# Fitting a helical minibinder to fructose PTS transporter subunit IIA

This site on fructose PTS transporter subunit IIA combines a hydrophobic patch with a rim of charged side chains, amides and exposed backbone. A binder must cover the patch while satisfying the polar groups around it. Every structure and every gain, loss or tie described here is computed rather than measured.

Target sequence: MLISKKLINMNIQADNKNGIIDQLAILANADSRLNDLDTFRQAVYDREAEVSTSLGYSVAVPHGKTDAVREPFVCFAKSTKGVMWNKQLVHLVFMIGVPLDAEGNDYLNILANIARNIMNEEFRDDLFKTTDKNQVINIINNGEKEG

Starting binder: MREEIEEKLEKLLKNGIQFIKIIYSVFVEDVKDEKIREKAEKVYEKAEAKIRKKYEKVREKGDDEDSVEKFKEYLEAMIEILESELSDLLDEER

Here is the predicted structure of the unmutated complex.
Amino acid sequence: MLISKKLINMNIQADNKNGIIDQLAILANADSRLNDLDTFRQAVYDREAEVSTSLGYSVAVPHGKTDAVREPFVCFAKSTKGVMWNKQLVHLVFMIGVPLDAEGNDYLNILANIARNIMNEEFRDDLFKTTDKNQVINIINNGEKEG
Amino acid sequence: MREEIEEKLEKLLKNGIQFIKIIYSVFVEDVKDEKIREKAEKVYEKAEAKIRKKYEKVREKGDDEDSVEKFKEYLEAMIEILESELSDLLDEER
């Protein structure tokens, strides 16, 4: 499963984007998705520095492909106050990790699906409204068929 | 009303361009074959050009929410096409 309740933070608080990345990486590590927490965090930092992953709609998608990832995952975080992400205020974060030996098609597919769902106002509104991690999982899993 | 529609269209364009940029950057990270990278760059550049051309066409004629929704649907389709074409190129590298 790409996402589980252990990978969800319903009201994350941090001073900056790296604080969000750190907290979500800790969740991924606790859910046994990582071989090496520090290596994964650095991979995501490096990737974000090359091309910022803020997408508009108050969303960011930080991500990394590295052998520090044991199994593919998606973390989700919601920030009521928001966090500045390269001069954009971000309230929803999807952090993606894939193993270095993952098929590139799987990595592209995960990103493309998230990108298409984020463009859907209903998808964003449902995530903002919900207070239940199970419902977050349902919204994310069902987004593929609703579009 | 026209200013509101134009703002929505411009936001969709900026977000759409950023989406395909991120998808393309993930592909480039995975690809070692220079010939495949050259093909992918052409696919990406064509996708961006098509999106910008569609934006200008919609902006010139569009003055309602239906135009915004149609451009959004176009962007969703272009993201799917880009992902599919890049995925095909990854299969060629193997």

Helix 1 of the 94-residue binder lies across target L55, L108 and L111, while helix 3 follows the target from G104 to M119. Each candidate is compared with the incumbent, the best design so far, and its replacements carry forward only if it becomes the incumbent.

## 1. E29R/L90W/D91P

E29R/L90W/D91P leaves predicted affinity about the same. In helix 1, R29 trades a salt bridge with target R47 for one with E50, but sits near R47's like charge. In helix 3, W90 reaches target L108, and P91 loses a hydrogen bond to target N105. Gains and losses may cancel.

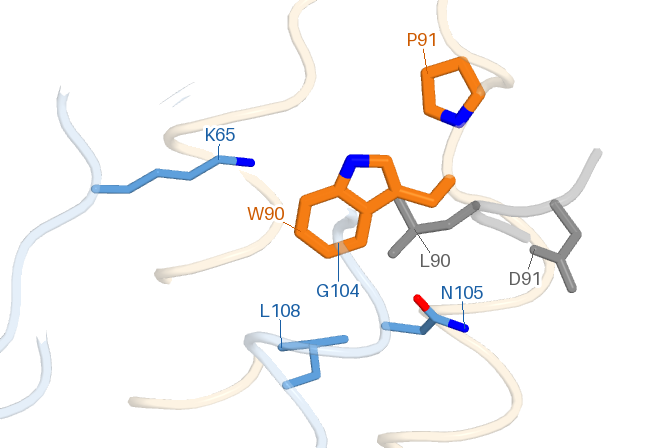
L90W and D91P are shown with old side chains gray, new ones orange, and target K65, G104, N105 and L108 blue. Throughout, dashed lines are the polar contacts of just the one model drawn; the text counts only contacts that most of the models share.

## 2. Q18M

With Q18M in helix 1, predicted affinity decreases sharply. Glutamine hydrogen-bonds to the backbone of target S52 and rests against L55. Methionine lacks the amide and only grazes target S54 and L55, suggesting a costly loosening against this loop.

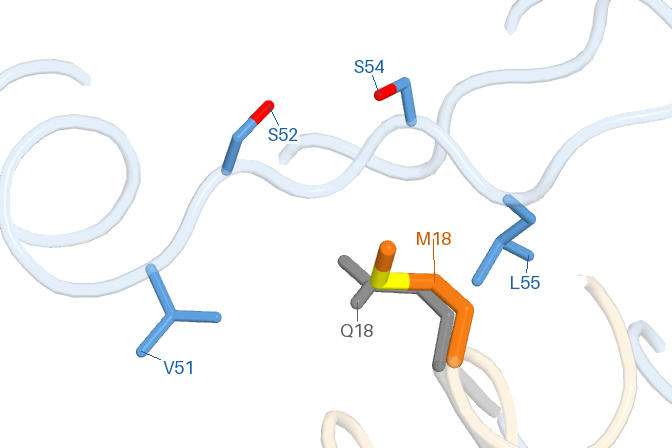
Q18M is shown beside target S52, S54 and L55.

## 3. V26L

V26L in helix 1 decreases predicted affinity. Valine nestles among target H63, Y107, L108 and L111. Leucine keeps all but H63, and binder I79 also loses target R116. The longer side chain probably fits this hollow less well.

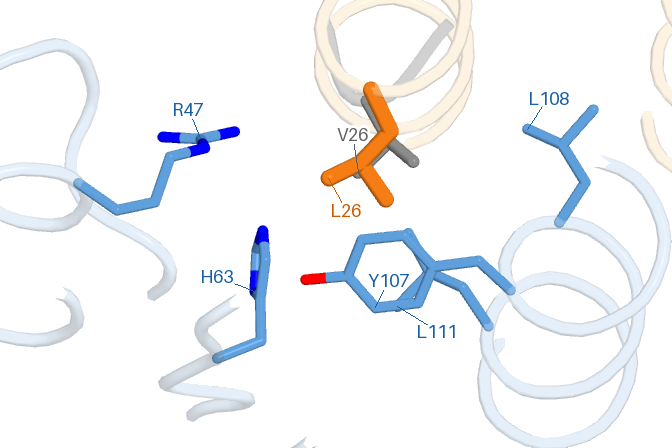
V26L is shown among target H63, Y107, L108 and L111.

## 4. E56K

E56K makes little difference to predicted affinity. Neither side chain at this helix 2 position holds a lasting contact with the target, which probably explains why the charge reversal is tolerated.

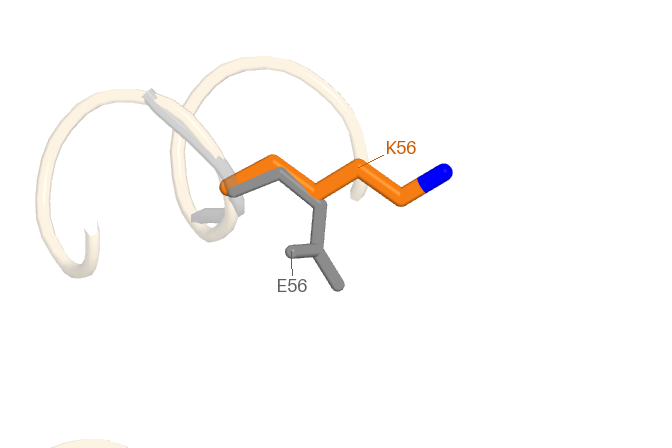
E56K is shown with no target residue near enough to draw.

## 5. F19I

F19I in helix 1 increases predicted affinity, and this candidate becomes the incumbent. Isoleucine retains target L55, A115 and M119 but gives up I118. Binder I22 and I23 now reach target L111, and binder R94 forms a salt bridge with target E103. Removing the bulky ring may let neighboring side chains settle onto the patch.

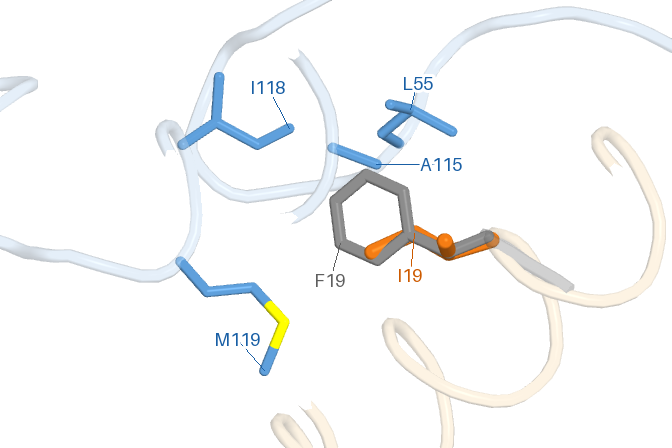
F19I is shown against target L55, A115, I118 and M119.

## 6. E83G

After E83G in helix 3, predicted affinity decreases. Glutamate lies against target L108, N109 and A112, hydrogen-bonds to N109 and pairs with the charge of R116. Glycine supplies none of these interactions, and its flexibility may also weaken the helix.

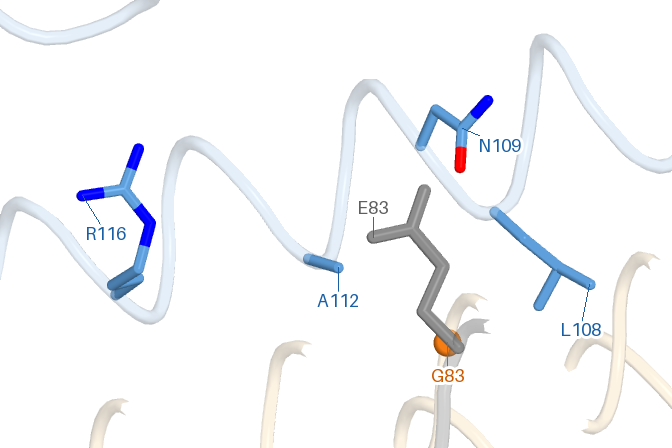
E83G is shown opposite target L108, N109, A112 and R116.

## 7. E76Y/S87L/R94Y

For E76Y/S87L/R94Y, predicted affinity holds roughly level. In helix 3, Y76 contacts target R116 in place of M119, and L87 meets target N105 and L108 more fully than serine does. Terminal Y94 loses the salt bridge to target E103, possibly offsetting the added packing.

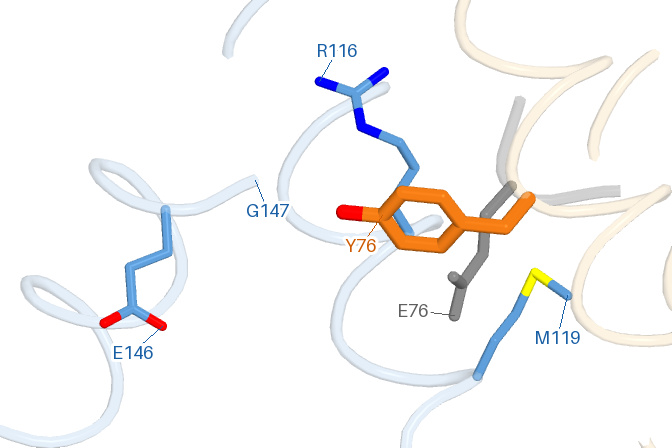
E76Y is shown near target R116 and M119.

## 8. Q18R

Q18R leaves predicted affinity essentially unchanged. Like methionine, arginine loses the backbone hydrogen bond to target S52, but it stays against L55. The comparison suggests that a polar side chain covering target L55 matters more than that particular bond.

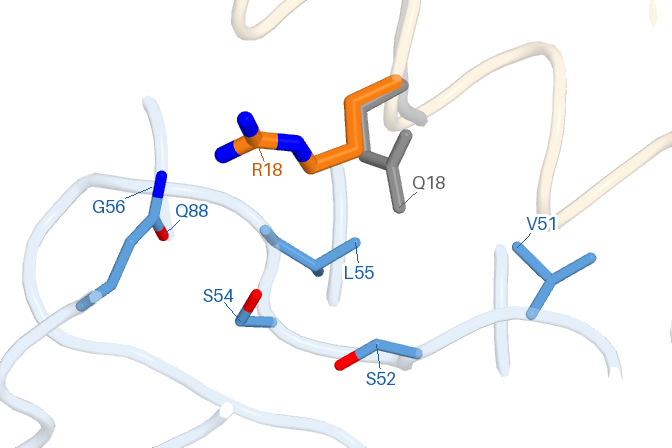
Q18R is shown beside target S52, S54 and L55.

## 9. E76Q

With E76Q in helix 3, predicted affinity increases, giving a new incumbent. Glutamine keeps the contact with target M119 and adds hydrogen bonds to N120 and the backbone of R116. Binder K72 also gains a hydrogen bond to target N120. An amide can donate hydrogen bonds where a carboxylate cannot, a likely advantage at this helix end.

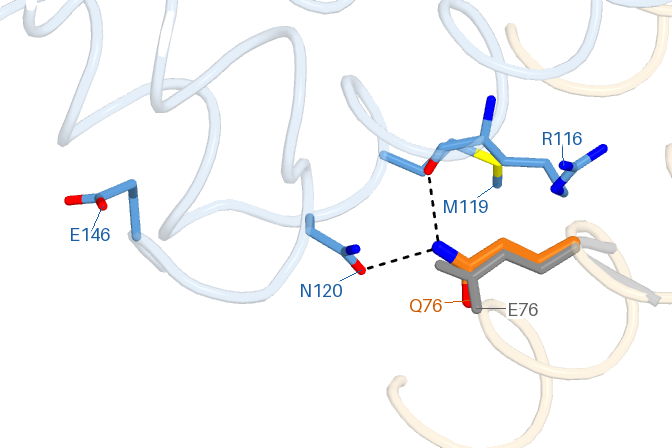
E76Q is shown with target R116, M119 and N120.

## 10. L86F

L86F in helix 3 has no clear effect on predicted affinity. Both leucine and phenylalanine merely brush target L108, so the ring apparently adds little buried surface.

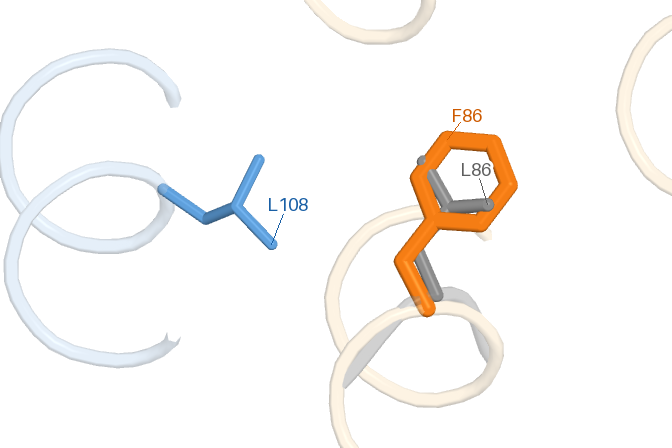
L86F is shown near target L108.

## 11. E80K

Under E80K, also in helix 3, predicted affinity stays much the same. Lysine leans on target R116, which glutamate only skims, but contact between like-charged side chains may offer little net benefit.

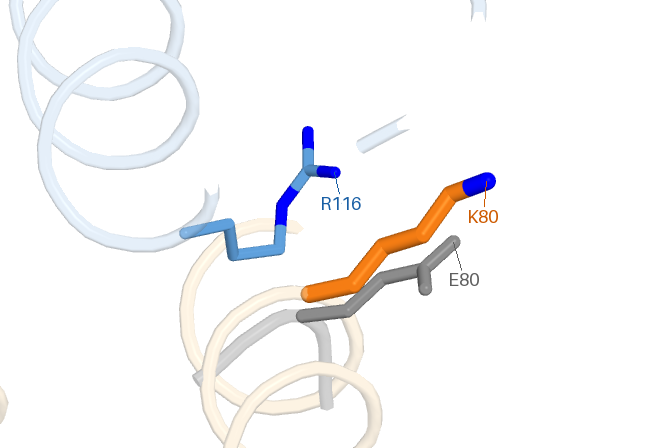
E80K is shown beside target R116.

## 12. E29P

E29P is roughly neutral for predicted affinity. Proline removes both the salt bridge to target R47 and a repulsion from target E50, which may balance. Its location at the end of helix 1 may also limit the disruption proline usually causes.

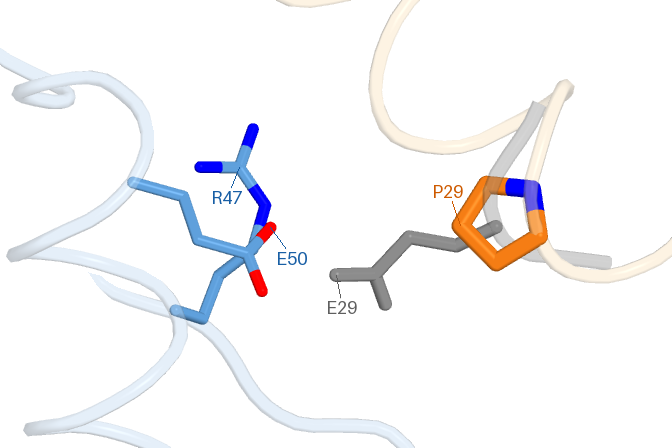
E29P is shown with target R47 and E50.

## 13. I22M/S25D/K72R

I22M/S25D/K72R approximately matches the incumbent in predicted affinity. In helix 1, M22 reaches target H63 as binder V26 loses it, and D25 gives up the hydrogen bond to target R47. In helix 3, R72 bonds to the backbone of target M119 instead of to N120. The individual effects cannot be separated.

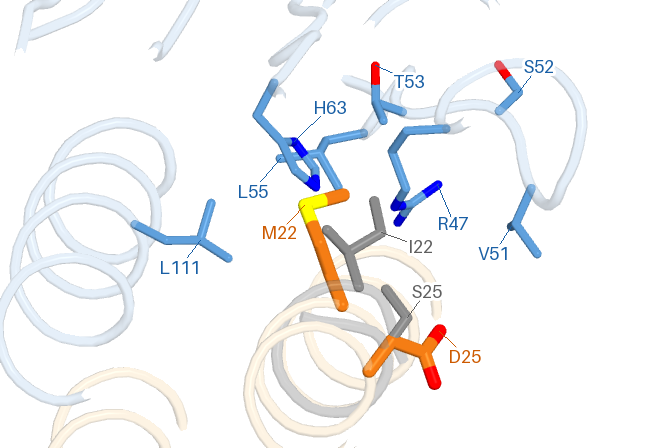
I22M and S25D are shown with target R47, L55, H63 and L111.

## 14. K14Q/E29H/E83F

K14Q/E29H/E83F decreases predicted affinity. Binder position 14 has no persistent target contact either way, and H29 touches target R47 without the former salt bridge. F83 still covers target L108 and A112 but loses the hydrogen bond to N109. Given E83G and the tolerance of E29P, position 83 is the likeliest cause, although this candidate does not isolate it.

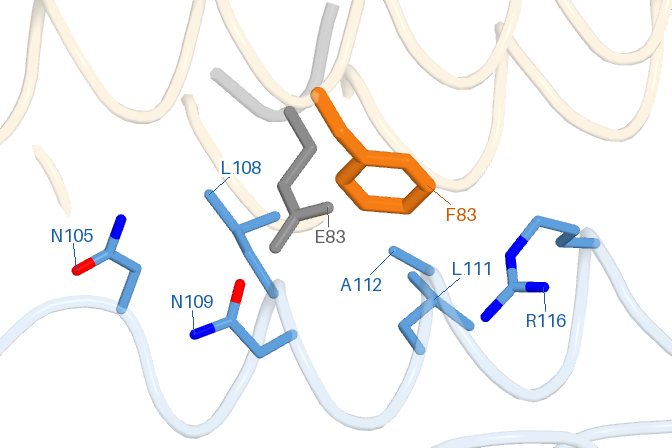
E83F is shown opposite target L108, N109 and A112.

## 15. S25T/F27A/I79V

With S25T/F27A/I79V, predicted affinity increases, and all three replacements join the incumbent. Each keeps its partners: T25 hydrogen-bonds to target R47, A27 touches target L108, and V79 in helix 3 meets target A112 and R116. Elsewhere, binder L12 gains contact with target Y57, and binder Q18 with target L55. Reduced bulk may improve how the helices sit, but no single replacement can be credited.

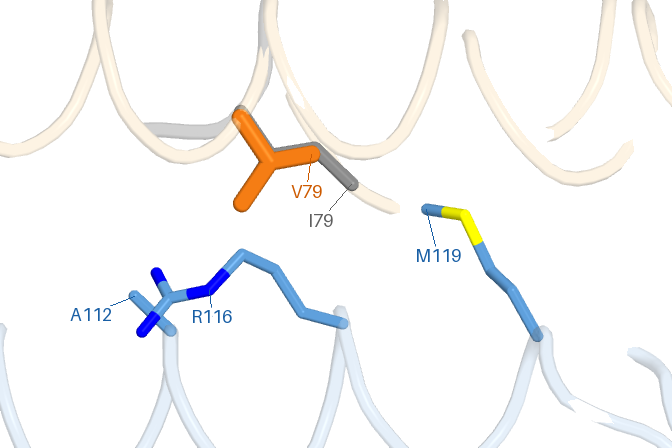
I79V is shown near target A112, R116 and M119.

## 16. I19M/Q76N/E80D

I19M/Q76N/E80D brings a decrease in predicted affinity. M19 extends beyond target L55 to Y57, A115 and M119, and D80 gains a salt bridge with target R116. However, the shorter N76 loses the hydrogen bonds to target R116 and N120, and binder K72 loses its bond to N120 too. That loss may outweigh the gains, though renewed bulk at binder position 19 could also contribute.

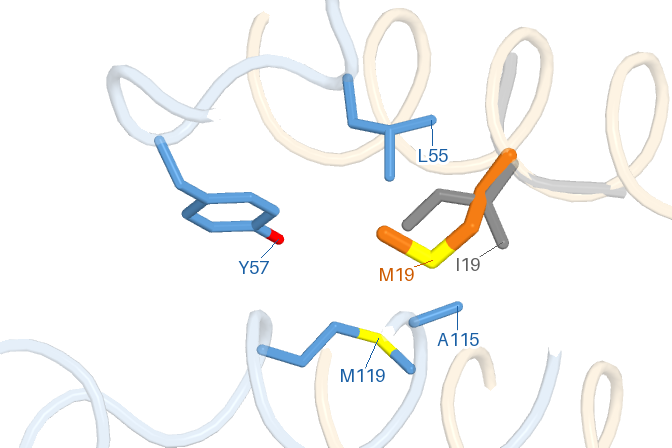
I19M is shown among target L55, Y57, A115 and M119.

## The resulting design

Candidate 15 is the best overall. It carries F19I/S25T/F27A/E76Q/I79V, its interface is modelled with confidence, and its predicted affinity is far above that of the starting binder.

Final binder: MREEIEEKLEKLLKNGIQIIKIIYTVAVEDVKDEKIREKAEKVYEKAEAKIRKKYEKVREKGDDEDSVEKFKEYLQAMVEILESELSDLLDEER

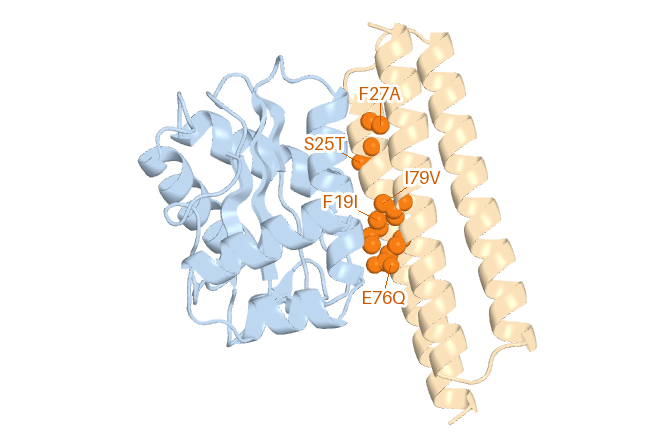
The final complex shows the target in pale blue and the binder in pale orange, with replaced side chains as orange spheres.

## What this target wants from a binder

The predictions favor moderately sized aliphatic side chains over the hydrophobic patch. Binder I19, I22 and I23 together cover target L55, L108, L111 and A112, while binder V26 fits beside target H63 and Y107. The compact A27 and V79 are favored as a set with T25.

Around the rim, the predictions favor polar groups with suitable reach. Binder Q76 bonds to target N120 and the R116 backbone, binder E83 engages target N109 and R116, and glutamine or arginine at binder position 18 covers target L55. Binder T25 and D30 pair with target R47 and K65, respectively, though neither interaction is tested alone.

The computed results argue against methionine at binder position 18, leucine at 26, glycine at 83 and a return to phenylalanine at 19. Less directly, they also disfavor phenylalanine at 83 and asparagine at 76. Replacements tried alone at 29, 56, 80 and 86 make little predicted difference.